Mutating a minibinder against an Acinetobacter Arc family DNA-binding protein

The surface covered by this 70-residue minibinder centred on an exposed β-strand of the target, an Arc family DNA-binding protein from Acinetobacter, and took in a neighbouring helix and loops. All structures and changes in binding described here were calculated, and none was measured.

Target sequence: MSEDAQMKLRLPPELKDQIEERARDNKRTMNGEIVHIIENAITSESAQYFSWQRFSSMSEANCVDQLNQYLRENPEAKVQSVSIVNTGKIFSLYVFIRAKRPKRLL

Starting binder sequence: MNKDAVGVHTQMNFDEDAGVYRMKYKLIDKNGNVLEESDERVSKTDDVDEALAELEAWTDEILEEVEAAQ

The predicted pose of the binder on its target:
């Protein structure tokens, strides 16, 4: 049976505080959060994630502008589906996206 | 409500680390610029259909406010 390896890690105080806050938000110990961050940095960044986007406006042109701007800002996004709903006053584009998980920076 | 808002962009992502859905909205002006971003809201559930219903209800509330300000 192997034990976890140990090492001493020195961090800038501001970074330590940021990791502590993140660990708390994620309900992990400080050590658990650091291991998670390192694992993500080492493993493939091609992991997929899904996003549900809704672009709504009283103007159809504005909805299209919102979607086009989103796609320009997210060139790796793969649109899986688009649904269009018009309730008479509101135009909505429902867009389901498959994308790469964004890199997390320390 | 910001009277320049004409559109609402909402999004939802699953946070695999926390096991919850995270949601936010942005208010959009006539030129497509972001006027305001909400704080993130965490879903009450890990079921995608229930989380989508939460997102839809929240989006509809915001759209009503945007419409009323016109």
């Amino acid at each position: 049976m192997s034990e976890d390896a140990q090492m001493k890690l020195r961090l800038p105080p501001e970074l330590k505080d940021q990791i502590e806050e993140r660990a708390r938000d994620n309900k992990r110990t400080m050590n658990g959060e650091i291991v998670h961050i390192i694992e993500n940095a080492i493993t493939s960044e091609s992991a997929q994630y899904f996003s549900w986007q809704r672009f709504s406006s009283m103007s159809e042109a504005n909805c299209v502008d919102q979607l086009n701007q989103y796609l320009r800002e997210n060139p790796e996004a793969k649109v899986q589906s688009v649904s269009i709903v018009n309730t008479g006053k509101i135009f909505s584009l429902y867009v389901f996206i498959r994308a790469k998980r964004p890199k997390r920076l320390l | 409500m910001n009277k320049d808002a004409v559109g609402v962009h909402t999004q939802m992502n699953f946070d695999e680390d926390a096991g919850v859905y995270r949601m936010k909205y942005k208010l959009i002006d006539k030129n497509g610029n972001v006027l305001e971003e909400s704080d993130e809201r965490v879903s009450k559930t890990d079921d995608v259909d229930e989380a989508l219903a939460e997102l839809e209800a929240w989006t509809d509330e915001i759209l009503e406010e945007v419409e009323a300000a016109q």

In the starting model, the binder's first strand paired with the target's, with V8, T10 and M12 making backbone hydrogen bonds to target S56, R54 and W52. The binder's helix lay across the side chains of those three target residues, and its second strand reached the target's helix. Each variant below carried one binder mutation on top of the running best and was compared with it.

1. T59S lowered the predicted affinity. The threonine, in the binder's helix, had rested against target R54, whereas the serine hydrogen-bonded to it. Binder E56 meanwhile lost its salt bridge to R54 and its close contact with target Y94. In this setting, the new bond apparently did not make up for those losses, and the starting design remained the running best.

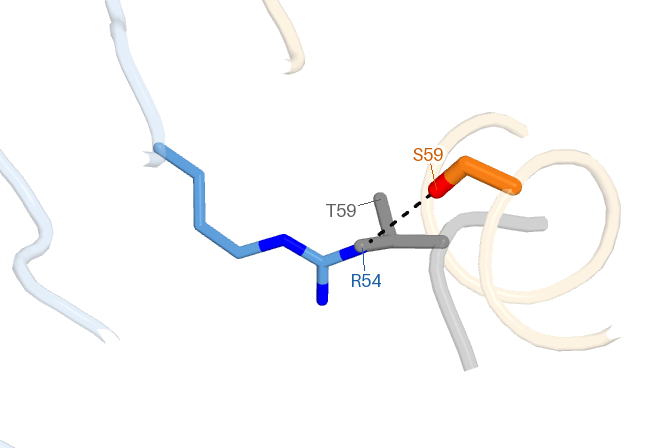
Binder T59S beside target R54, with the old side chain in gray, the new one in orange and the target in blue. Each close-up shows one of several predicted models, with close polar atoms joined by dashes; only those that persist from model to model count as bonds in the text.

2. With H9K, the binder was predicted to bind much more weakly. On the first strand, H9 had hydrogen-bonded to target Q53 and lain against target F55. The lysine variant could not be placed reliably, so its contacts are unknown. A flexible, charged chain is plausibly a poor substitute for a compact ring that offers both a flat face and a polar edge.

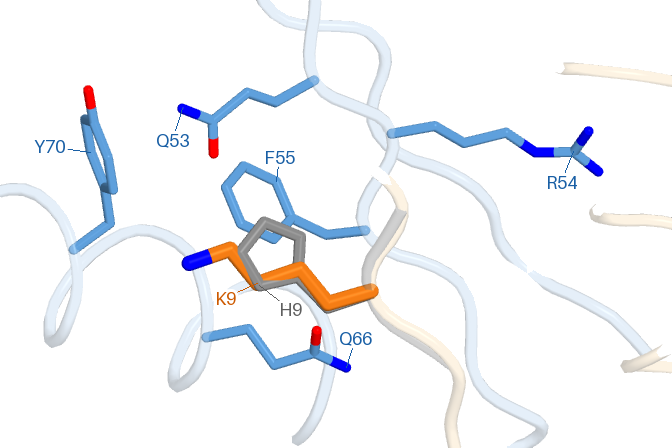
Binder H9K with target Q53, R54, F55, Q66 and Y70.

3. I28P was predicted to destabilize the complex. The isoleucine, on the binder's second strand, had touched Q66 in the target's helix, and the model with proline was too uncertain to interpret. Proline lacks a backbone NH and fits badly in most strands, so it may have disturbed the binder's own sheet.

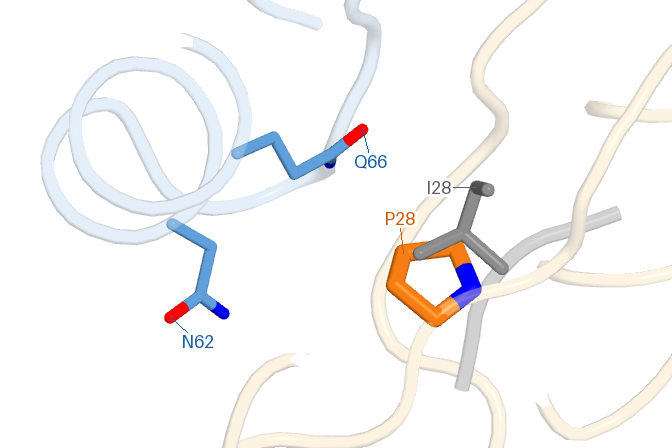
Binder I28P near target N62 and Q66.

4. M12L was predicted to be harmful. Leucine kept both of methionine's interactions with target W52, the backbone bond and the side-chain contact. Binder Q11 gained a contact with target Q53, while binder E56 lost its salt bridge to target R54. Perhaps the unbranched methionine moulded itself better to the tryptophan ring, though the contacts do not settle this.

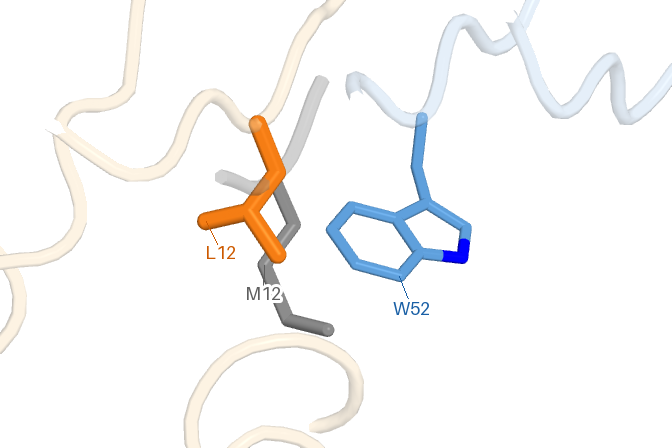
Binder M12L next to target W52.

5. T10E raised the predicted affinity and became the running best. This first-strand position kept its backbone bond to target R54, and the glutamate now also lay along the arginine and formed a salt bridge with it. Binder T59 switched from merely touching R54 to hydrogen-bonding with it, while binder E56 let go of target Y94. The likely benefit was a negative charge placed directly opposite the arginine, with the strand pairing intact.

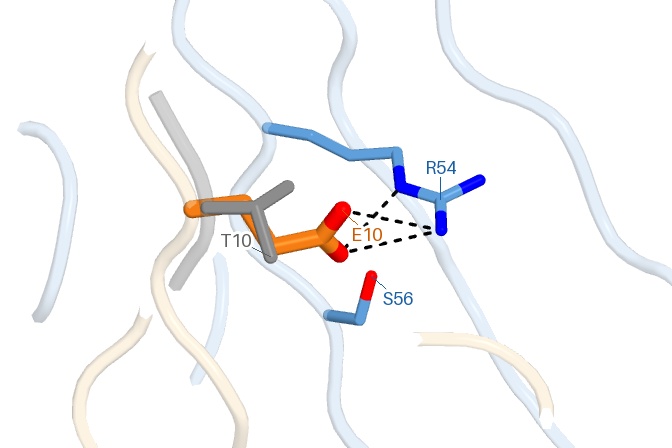
Binder T10E with target R54 and S56.

6. N13K was predicted to weaken binding. In the running best, this first-strand asparagine both touched target S51 and hydrogen-bonded to it. Lysine kept the contact but not the bond. That loss may have mattered, as may the added positive charge.

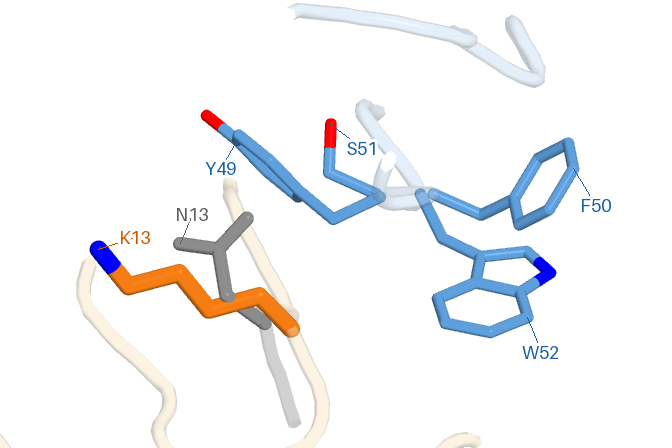
Binder N13K alongside target Y49, F50, S51 and W52.

7. N13Q left the predicted affinity about the same and was not kept. Glutamine also gave up the hydrogen bond to target S51, but it lay against both S51 and target Y49. The bond was therefore dispensable in the model. Lysine's penalty more likely came from its charge, or from having no extra contact to compensate.

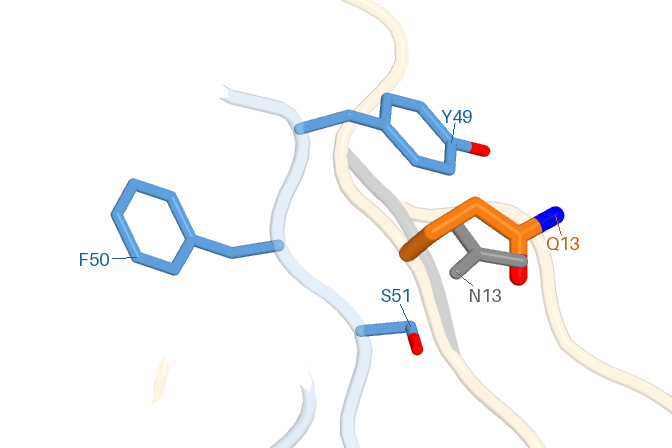
Binder N13Q alongside target Y49, F50 and S51.

8. L55A was predicted to stabilize the complex, and it joined T10E in the running best. Neither leucine nor alanine at this helix position made a lasting contact with the target. Next door, binder E56 gained a backbone hydrogen bond to target R54 and recovered its bond to target Y94. Binder E10 no longer lay along R54, and a salt bridge from binder D17 to target R104 disappeared. The effect seems indirect, with the smaller side chain perhaps letting the helix settle differently.

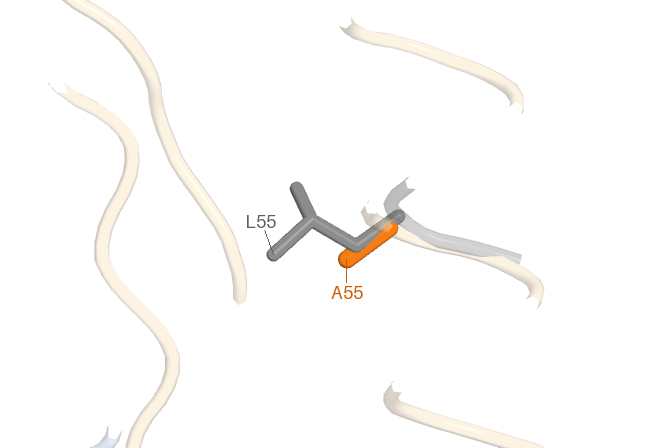
Binder L55A, with the old binder superimposed on the new pose and no target residue near enough to be drawn.

9. Predicted affinity fell with L63E. From the binder's helix, the leucine had covered target S56 and I90. Glutamate stayed against S56, hydrogen-bonded to it and formed a salt bridge with target R54, but it left I90. Binder E67 gained a salt bridge to target K89, and binder T59 traded its hydrogen bond to R54 for simple contact. The new polar interactions probably could not repay the loss of hydrophobic contact and the cost of partly burying a charge.

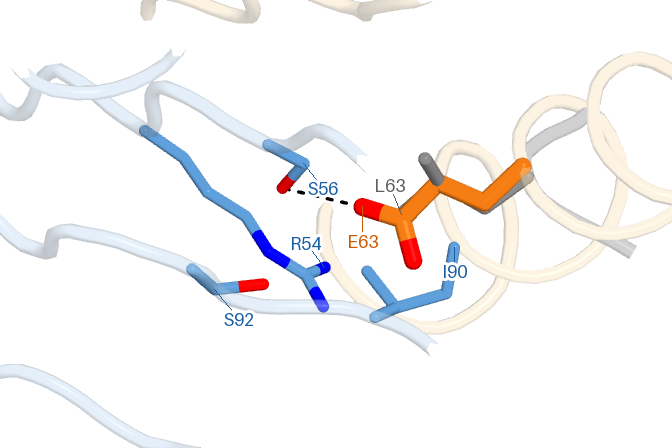
Binder L63E among target R54, S56, I90 and S92.

10. E67A was predicted to be harmless, though no improvement, and was not carried forward. Near the end of the binder's helix, the glutamate had touched target M58 and K89, while alanine reached only M58. Backbone hydrogen bonds from binder V6, D29 and E56 to target M58, N62 and R54, respectively, also dropped out. The long acidic side chain seemed to contribute little here.

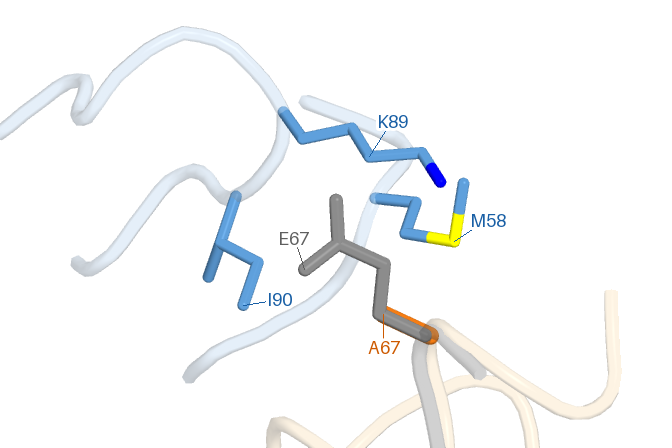
Binder E67A with target M58, K89 and I90.

11. D60A made no appreciable difference to predicted affinity, so the running best stood. The alanine, in the binder's helix, gave up the aspartate's salt bridge to target R54 and made no stable contact of its own. Binder E10 moved back against R54, which may have compensated. Further away, binder G32 gained a backbone bond to target Q69, while binder V6, Y21 and D29 lost interactions with target M58, W52 and N62, respectively.

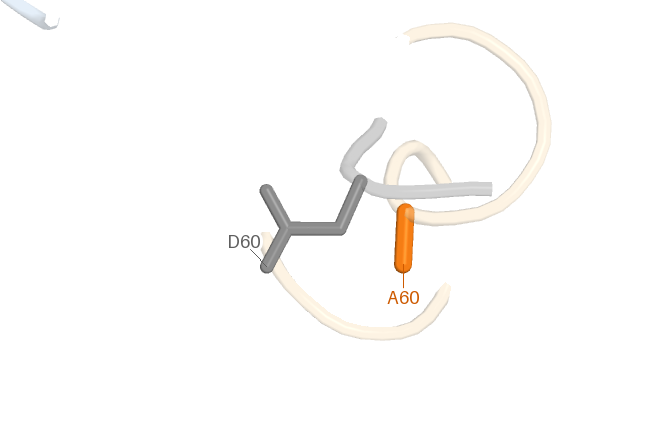
Binder D60A, shown by overlaying the old binder on the new pose, with no target residue close enough to appear.

12. The D15S variant was predicted to bind more weakly. Neither residue at this first-strand position held a consistent contact with the target. Binder E67 gained a salt bridge to target K89, while binder V6 and E56 lost backbone bonds to target M58 and R54, and binder Y21 left target W52. Similar losses had been tolerated with E67A and D60A, so the contacts do not explain the result.

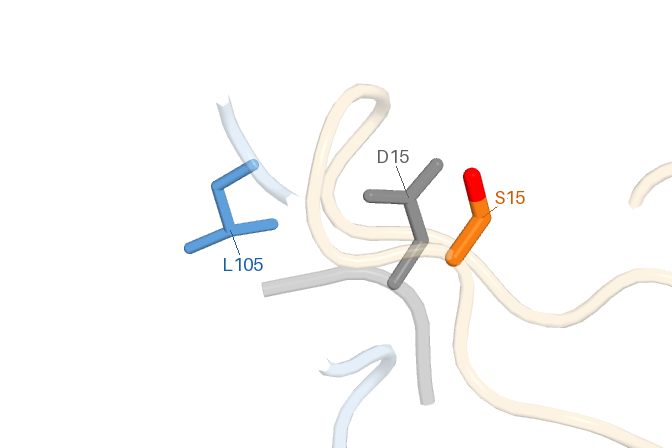
Binder D15S near target L105.

13. With E67Q, predicted binding was essentially unchanged, and the glutamate stayed. Glutamine touched target K89 and I90 instead of M58 and K89, and binder E56 lost its backbone bond to target R54. Together with E67A, this suggested that the position did not need a negative charge, despite the nearby lysine.

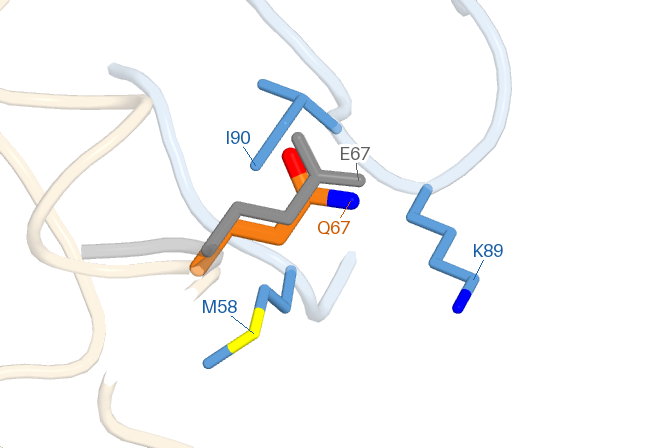
Binder E67Q with target M58, K89 and I90.

14. V6L was predicted to be neutral and was not adopted. Early in the binder's first strand, leucine preserved valine's backbone bonds to target S57 and M58, and added side-chain contacts with M58 and target N62. The extra contact brought no evident benefit, suggesting that this position worked mainly through its backbone.

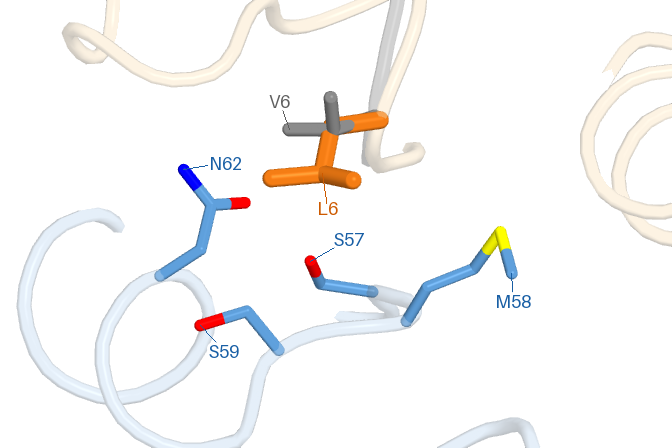
Binder V6L with target S57, M58, S59 and N62.

15. H9W lowered the predicted affinity sharply. Like histidine in the running best, tryptophan hydrogen-bonded to target Q53 and lay against target F55 and Y70. It also pressed against Q53, and binder E10 regained its close contact with target R54. Nothing in these contacts accounts for so large a drop, although the bigger ring may have fitted the site poorly. With H9K, it pointed to a specific preference for histidine.

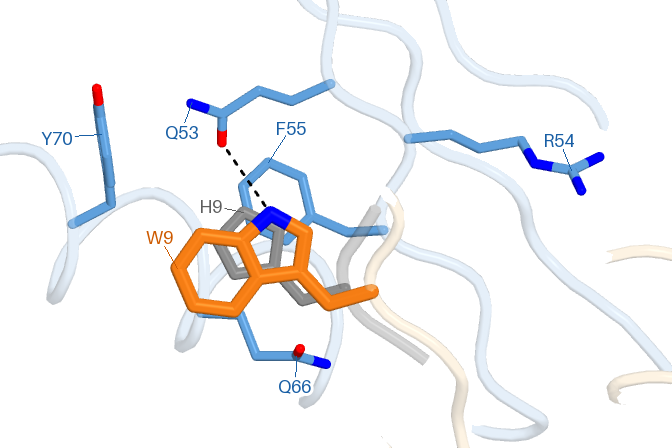
Binder H9W with target Q53, R54, F55, Q66 and Y70.

16. T59S, now made on top of T10E+L55A, was predicted to bind more tightly and became the running best. Threonine and serine both hydrogen-bonded to target R54, so the contacts offer no clear reason for the gain. This time, however, binder E56 lost nothing, unlike in variant 1. The earlier mutations may have changed the surroundings of R54 enough to make the threonine's methyl group unhelpful.

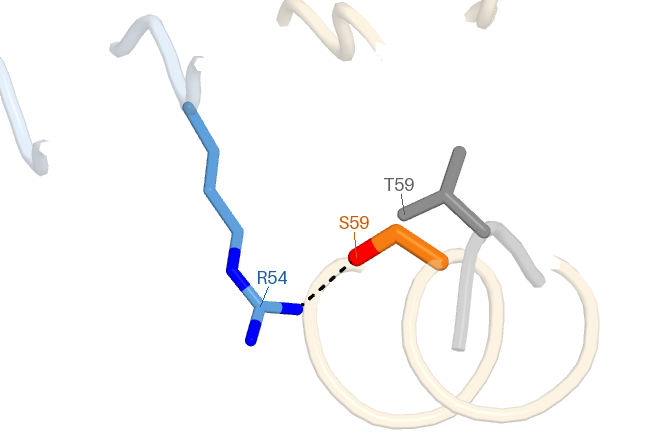
Binder T59S beside target R54 in the T10E+L55A background.

The best design overall was T10E+L55A+T59S. Its predicted affinity was far higher than that of the starting design, and its interface was modelled with confidence.

Final binder sequence: MNKDAVGVHEQMNFDEDAGVYRMKYKLIDKNGNVLEESDERVSKTDDVDEALAEAEAWSDEILEEVEAAQ

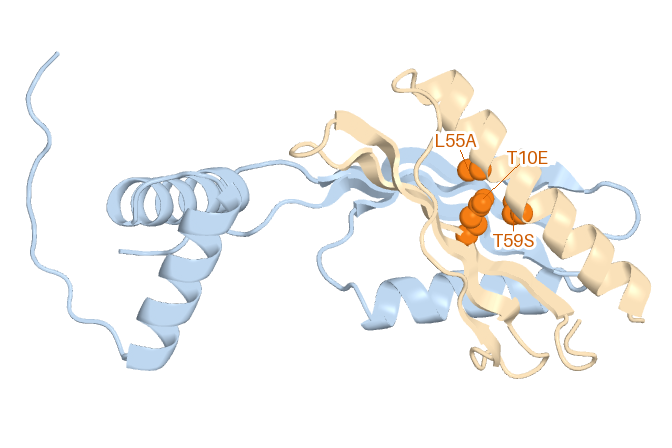
The whole final complex, with the target in pale blue, the binder in pale orange and the side chains that differ from the start as orange spheres.

For this target, the predictions favored a binder strand paired with target W52, R54 and S56, with polar and acidic side chains gathered around R54. In the final model, binder D60 made a salt bridge to that arginine, S59 hydrogen-bonded to it, and E56 bonded to both R54 and target Y94. Glutamate was favored at binder position 10, although only its backbone bond persisted in that model. Alanine was preferred at binder 55, and serine at 59 only once those two mutations were present.

Hydrophobic contact was favored on either side of the arginine. Binder M12, supported by Y21, V48 and L52, covered target W52, and binder L63 covered target I90. Histidine at binder position 9, facing target Q53 and F55, was the most sensitive residue tested, while positions 6, 60 and 67 tolerated the changes tried and 13 accepted either amide. The predictions argued against lysine or tryptophan at 9, leucine at 12, lysine at 13, serine at 15, proline at 28 and glutamate at 63, even where the replacement added contacts.